User: What is the target, and where does the binder sit?

Model: It is an SprT-like domain-containing protein, possibly a single domain of it. The site is a largely hydrophobic surface made of helices and a connecting loop, and an 80-residue minibinder lies against it with its second and third helices. Every structure and change in binding described here is predicted, not measured.

User: These are the starting sequences.

Target: MFEINGVRWDIVFVPPNSQNLRRSDGSITFGVTDWNDKCVYLSRAIHGAFLERVLCHELTHCVCFAWNISIPIETEEWLCNFMADHGKEVIYILDDLLRGMVRRIA

Binder: MSEKERKTPEGKARRKLARKKEMELAVEFMLSPVILQETEKELKAEGKSPEEIEAELNKMKKDLAERMVKGPAEIKKLYQ

Here is the predicted structure of the unmutated complex.
Amino acid sequence: MFEINGVRWDIVFVPPNSQNLRRSDGSITFGVTDWNDKCVYLSRAIHGAFLERVLCHELTHCVCFAWNISIPIETEEWLCNFMADHGKEVIYILDDLLRGMVRRIA
Amino acid sequence: MSEKERKTPEGKARRKLARKKEMELAVEFMLSPVILQETEKELKAEGKSPEEIEAELNKMKKDLAERMVKGPAEIKKLYQ
């Protein structure tokens, strides 16, 4: 469980063939962010670094939902994949920027 | 961009620039929740109505969304 901008989310691990992991085109995925359920569904079959990538991808969707930021789905998927690949670096850069701004202002 | 072009100094520079722009765009997007939150606090402190605050935040989100459309399109041109 976690909260972003007042929106509470649950992380739910489900069987790999769960309907919660099925997209509208019938394809099966490893993670799904569901606004209606306020859940991030994750396949029980994924672990380690791959789990981290899938979770980072889905958490990026949560940010878009929680802040009601409407960008085209192709761009949002690009961003989610970028965060899955580089999210830790993005957060380190963000943290340094925010920390530096506070120190310079204070 | 061909494999040969990719290995030239000019091709290497374009790819490095594209990667830098991708990182900058992602950082800008992920910084936006902090900026939106701080802006909301400031507008409340100024006594703005809920409607005025929502309008300003929506304008900021719309401006961000436009950059998130234009940015990736421009980056793709660096790879072509």

How does a binder mutant with lysine in place of Glu22 and threonine in place of Val69 stack up against the start?

Model: Far behind in predicted binding. Glu22, on helix 2, rests against target Trp78 and Phe82, while Val69, on helix 3, meets target Pro72. The mutant has no reliable pose, and neither change can be blamed separately.

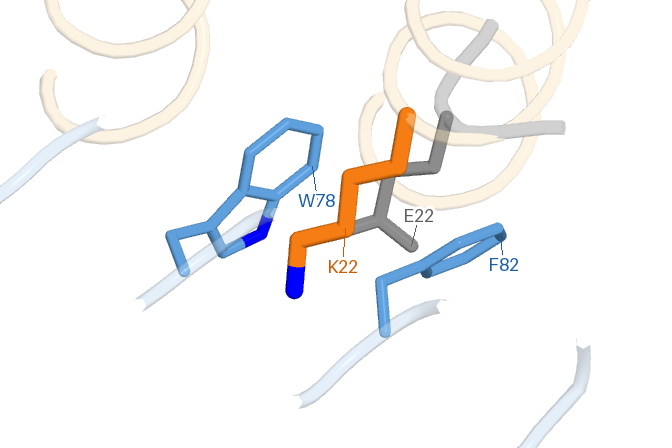
Lysine in place of Glu22 by target Trp78 and Phe82, with the old side chain gray, the new one orange and target residues blue. Dashes in these pictures mark polar contacts in a single prediction; only those that persist from model to model count as bonds in the text.

User: Is the effect of valine in place of both Glu22 and Met23 positive, negative or null?

Model: Strongly negative for predicted affinity, with no dependable pose. Met23, also on helix 2, spans target Phe82, His86, Glu89, Val90 and Ile93. Short, branched valines may lack the reach of the original pair.

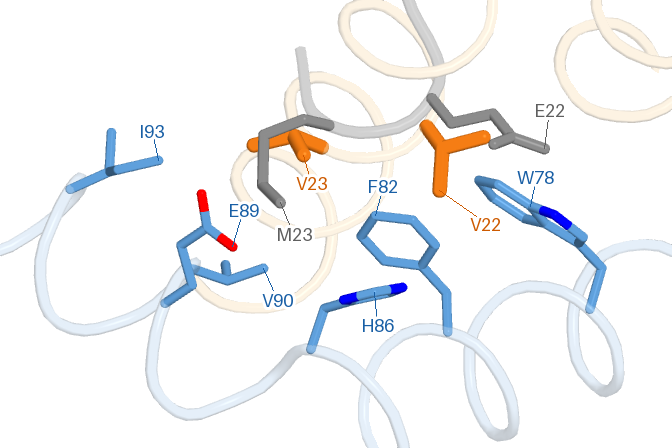
Valine in place of Glu22 and Met23, overlaid on the parent pose, with target Trp78, Phe82, His86, Glu89, Val90 and Ile93.

User: Suppose only isoleucine in place of Glu22 were present. Would this be a poorer binder?

Model: Yes, a much poorer one in the prediction, and its placement is uncertain. Extra hydrophobicity beside target Trp78 and Phe82 is apparently no substitute for glutamate's shape and charge.

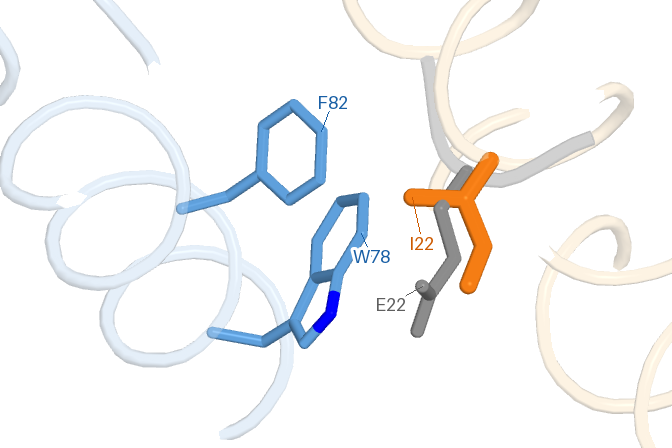
Isoleucine in place of Glu22, overlaid on the parent pose, with target Trp78 and Phe82.

User: Where does phenylalanine in place of both Met30 and Gln37 stand?

Model: Far behind the parent sequence in computed binding. Along helix 2, Met30 fits against target Met83, Val90 and Leu94, and Gln37 against Trp67. A rigid ring might crowd the methionine's space, but without a trustworthy pose that is a guess.

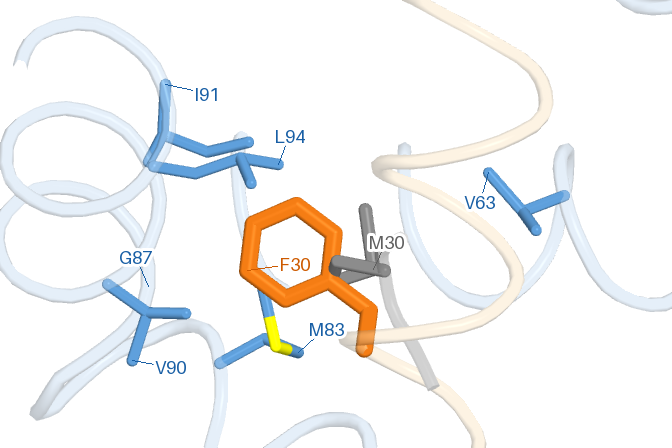
Phenylalanine in place of Met30, with target Met83, Val90, Leu94 and their neighbours.

User: What is the effect of phenylalanine in place of Pro33, tyrosine in place of Gln37 and tyrosine in place of Ala65?

Model: Positive for predicted affinity, so this becomes the parent sequence. Phe33 keeps proline's contact with target Trp67 and adds Val63, while Tyr37 stays on Trp67. On helix 3, Tyr65 covers target Ser70, Ile71 and Pro72, where alanine only grazed the loop. Greater burial and removing a proline from helix 2 could both help, though no change is isolated.

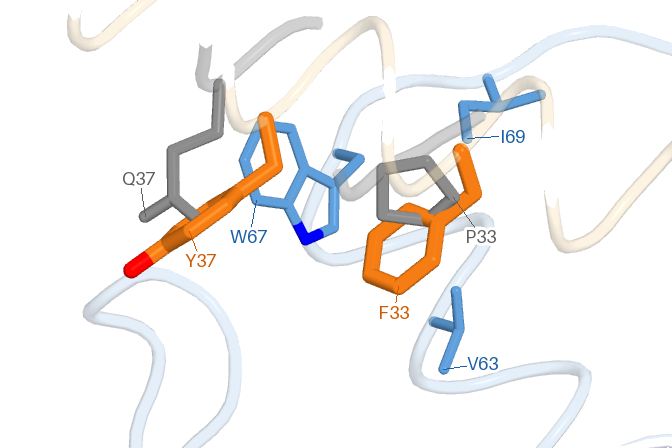
Phenylalanine in place of Pro33 and tyrosine in place of Gln37, with target Val63, Trp67 and Ile69.

User: Would lysine in place of Met23 and proline in place of Tyr37 weaken binding?

Model: Yes, greatly, by prediction. Lys23 forms a salt bridge with target Glu89 but loses Val90. Pro37 still touches target Trp67, yet has little surface and may strain the helix. The salt bridge evidently cannot rescue the pair.

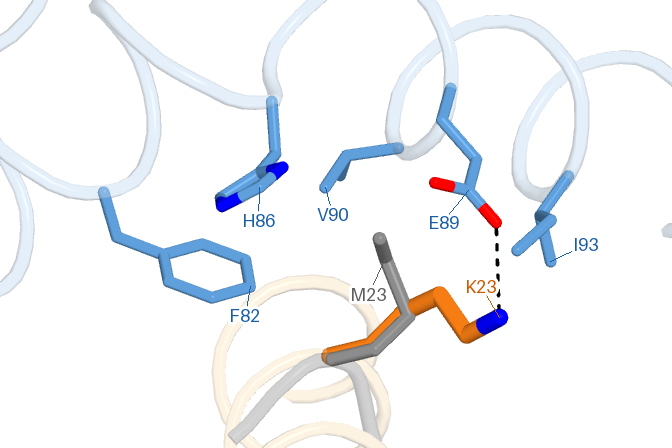
Lysine in place of Met23, with target Phe82, His86, Glu89, Val90 and Ile93.

User: How does leucine in place of Phe33 compare?

Model: Far ahead in predicted binding, and it is carried forward. Leucine keeps target Val63 and Trp67 and adds Ile69. Binder Ala26 also reaches target Val90, and binder Leu36 shifts from Ile69 to Trp67, suggesting that the smaller side chain lets the helix settle better.

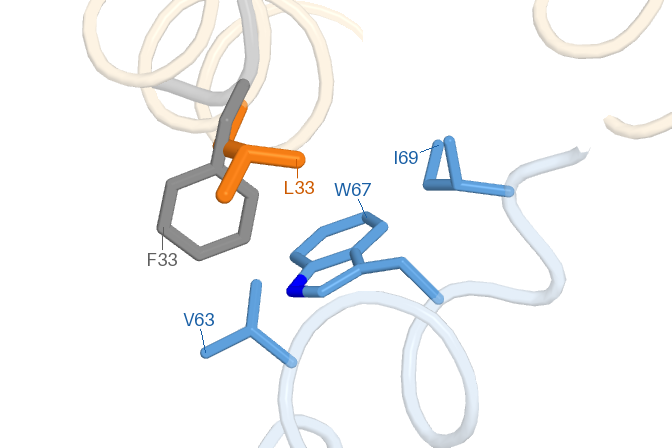
Leucine in place of Phe33, with target Val63, Trp67 and Ile69.

User: Is isoleucine in place of Met23 positive, negative or null?

Model: Negative for computed affinity. Isoleucine keeps target Phe82 but loses Glu89, Val90 and Ile93. Both side chains are hydrophobic, so methionine's length and flexibility probably matter.

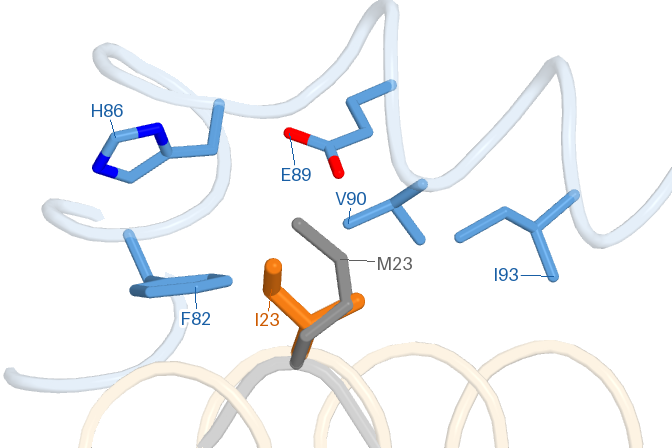
Isoleucine in place of Met23, with target Phe82, His86, Glu89, Val90 and Ile93.

User: Suppose isoleucine in place of Met23 came with methionine in place of Lys61. Would it bind more poorly than the parent sequence?

Model: Yes, far more poorly in the prediction, with no settled pose. Lys61, on helix 3, touches target Ile69 and hydrogen-bonds to the backbone of Trp67. Methionine's side chain cannot donate that bond, which may explain a larger drop than with isoleucine alone.

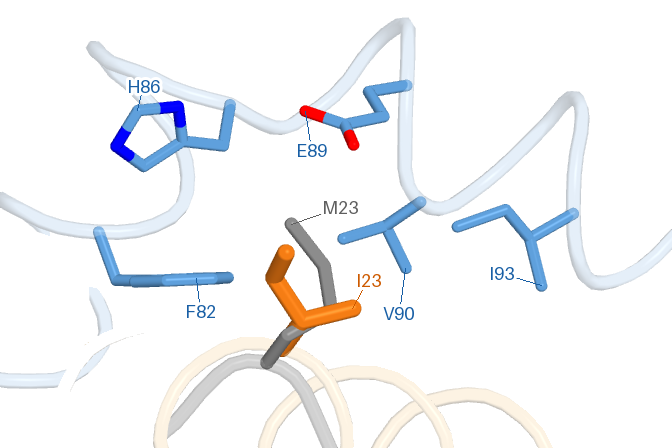
Isoleucine in place of Met23, with target Phe82, His86, Glu89, Val90 and Ile93.

User: How does histidine in place of Tyr37 stack up?

Model: Far behind in modelled binding, and it cannot be placed reliably. Tyr37 lies against target Trp67, which a smaller, more polar ring may cover less well.

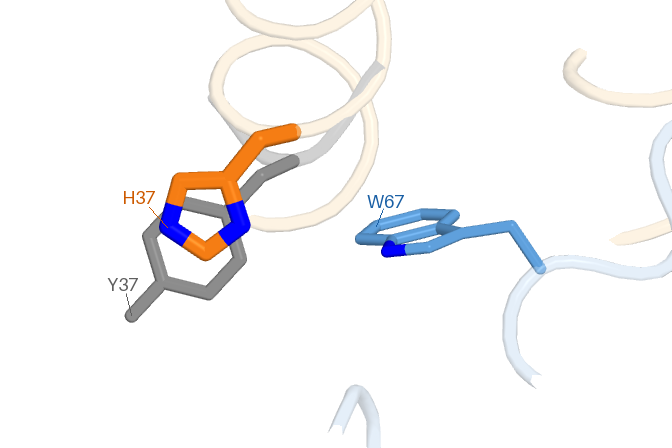
Histidine in place of Tyr37, overlaid on the parent pose, with target Trp67.

User: What effect comes from alanine in place of Tyr65 and phenylalanine in place of the binder's Pro72?

Model: A positive one on predicted affinity, making this the parent sequence. Ala65 gives up most of the contact with the target loop. On helix 3, however, Phe72 meets target Glu74, Thr75 and Trp78, where proline met only Thr75, and binder Lys76 gains a salt bridge with Glu74. The ring plausibly helps, although the changes come together.

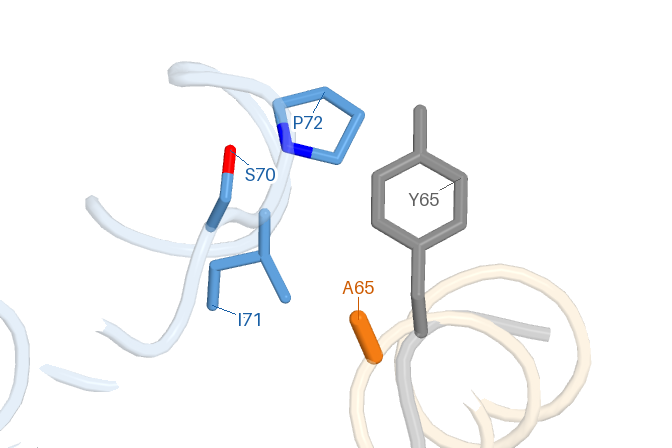
Alanine in place of Tyr65, with target Ser70, Ile71 and Pro72.

User: Would glutamate in place of both Met23 and Phe72 make a poorer binder?

Model: Yes, a far poorer one is predicted. Glu23 loses target Glu89 and Val90. Glu72 hydrogen-bonds to target Thr75 and keeps Trp78, but loses Glu74. Each new charge lies near a target glutamate, so repulsion is plausible.

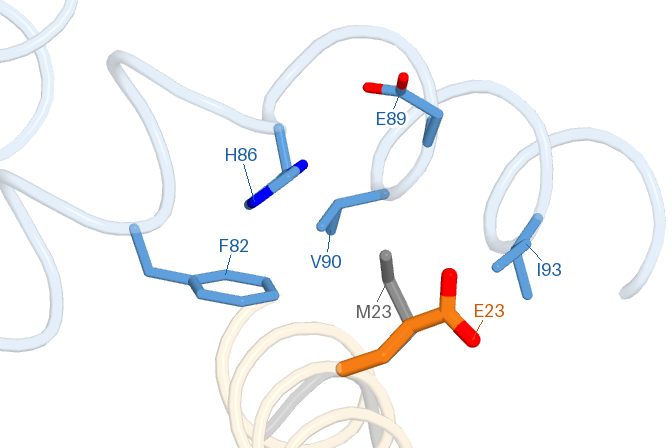
Glutamate in place of Met23, with target Phe82, His86, Glu89, Val90 and Ile93.

User: How does a mutant with proline in place of Glu22, lysine in place of Met23 and glutamine in place of Leu33 compare?

Model: Far behind in predicted binding, without a credible pose. In the parent sequence, Glu22 now hydrogen-bonds to target Trp78, which proline's side chain cannot do. The other changes put polar groups by target Val90 and Trp67, so any of them could contribute.

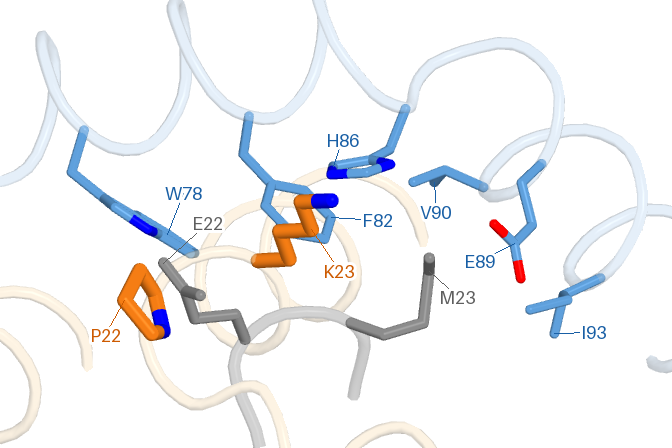
Proline in place of Glu22 and lysine in place of Met23, overlaid on the parent pose, with target Trp78, Phe82, His86, Glu89, Val90 and Ile93.

User: Is the effect of glutamate in place of Met23, lysine in place of Leu57 and aspartate in place of Phe72 positive, negative or null?

Model: Negative for predicted affinity. Glu23 again loses target Glu89 and Val90, and Asp72 hydrogen-bonds to Thr75 but leaves Glu74 and Trp78. Position 57, on helix 3, has no lasting target contact either way. The contacts don't explain why this drop is milder than with the paired glutamates.

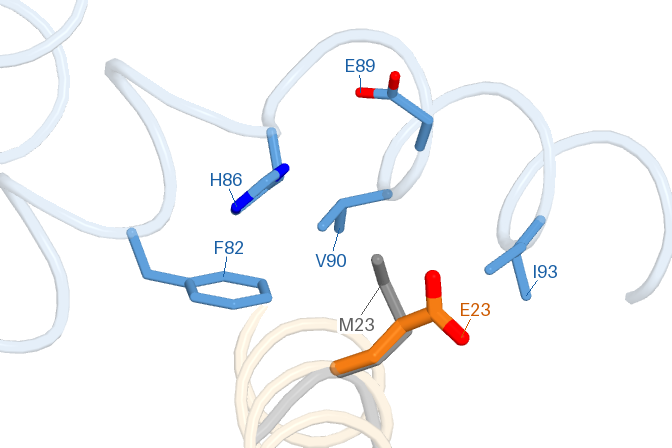
Glutamate in place of Met23, with target Phe82, His86, Glu89, Val90 and Ile93.

User: Suppose glutamine in place of both Leu33 and Lys61, plus tyrosine in place of Phe72. Would binding suffer?

Model: Yes, severely in the prediction, and no firm pose emerges. The glutamines alter both hydrophobic packing and a hydrogen bond at target Trp67, so tyrosine's extra hydroxyl near Glu74 and Trp78 cannot be judged separately.

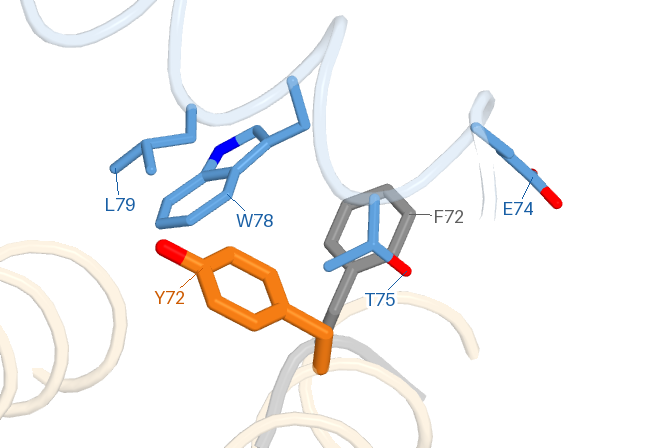
Tyrosine in place of Phe72, overlaid on the parent pose, with target Glu74, Thr75, Trp78 and Leu79.

User: Where does methionine in place of Phe29 with arginine in place of Phe72 stand?

Model: Far behind in computed binding. On helix 2, Phe29 nestles among target Val63, Cys64, Ile69 and Leu79, and methionine retains only the last two. Arg72 keeps target Thr75 and Trp78 but loses Glu74, despite its opposite charge. Losing either ring could be costly.

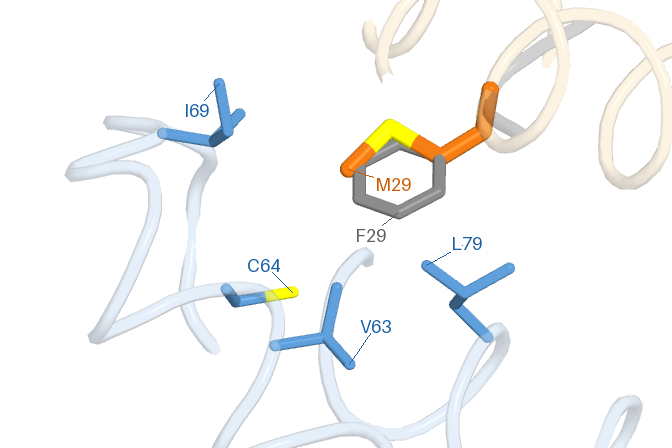
Methionine in place of Phe29, with target Val63, Cys64, Ile69 and Leu79.

User: What is the effect of valine in place of Phe29 alone?

Model: Strongly negative for predicted affinity, with an uncertain pose. Valine is probably too small to fill the space between target Val63, Cys64, Ile69 and Leu79.

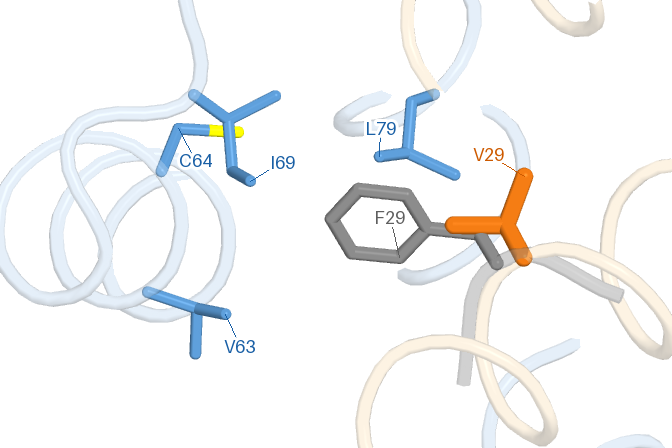
Valine in place of Phe29, with target Val63, Cys64, Ile69 and Leu79.

User: Would valine in place of Met30 make a poorer binder?

Model: No, it is predicted to be about as good, and the parent sequence stays. Valine trades methionine's contact with target Met83 for Val90 and Leu94, seemingly an even hydrophobic exchange.

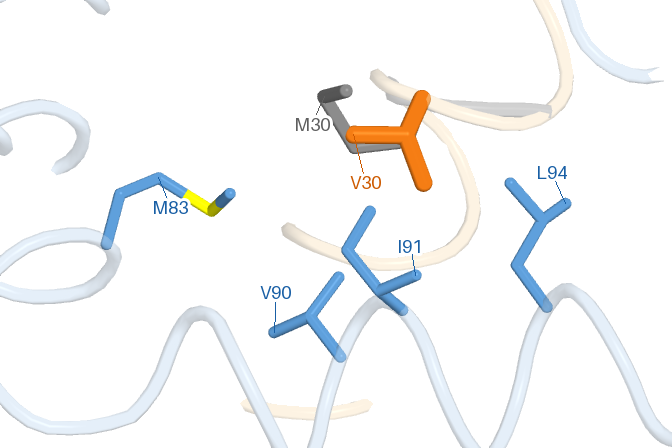
Valine in place of Met30, with target Met83, Val90, Ile91 and Leu94.

User: Which design comes out best overall?

Model: The one with leucine in place of Pro33, tyrosine in place of Gln37 and phenylalanine in place of Pro72, with Ala65 restored. It is predicted to bind far better than the start, with a confidently modelled interface.

Final binder: MSEKERKTPEGKARRKLARKKEMELAVEFMLSLVILYETEKELKAEGKSPEEIEAELNKMKKDLAERMVKGFAEIKKLYQ

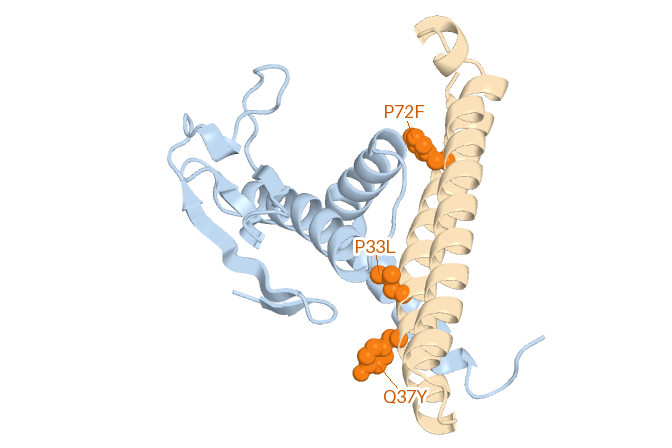
The final complex, with the target pale blue, the binder pale orange and side chains that differ from the start as orange spheres.

User: What does this target want from a binder?

Model: The predictions favor well-fitted hydrophobic side chains along helix 2: long, flexible Met23 across target Phe82, Val90 and Ile93, aromatic Phe29 by Cys64 and Leu79, and Leu33 and Tyr37 against Trp67. Binder position 30 accepts methionine or valine. They also favor keeping Glu22 by target Trp78 and, on evidence from combined changes, Lys61 at the backbone of Trp67 and Phe72 against Trp78.

They argue against shrinking binder positions 29 or 37, putting branched residues at 22 or 23, and using phenylalanine rather than leucine at 33. Every mutant with a charge at 23 or 72 also loses predicted affinity, even when it gains a salt bridge or hydrogen bond, though each carries other changes too.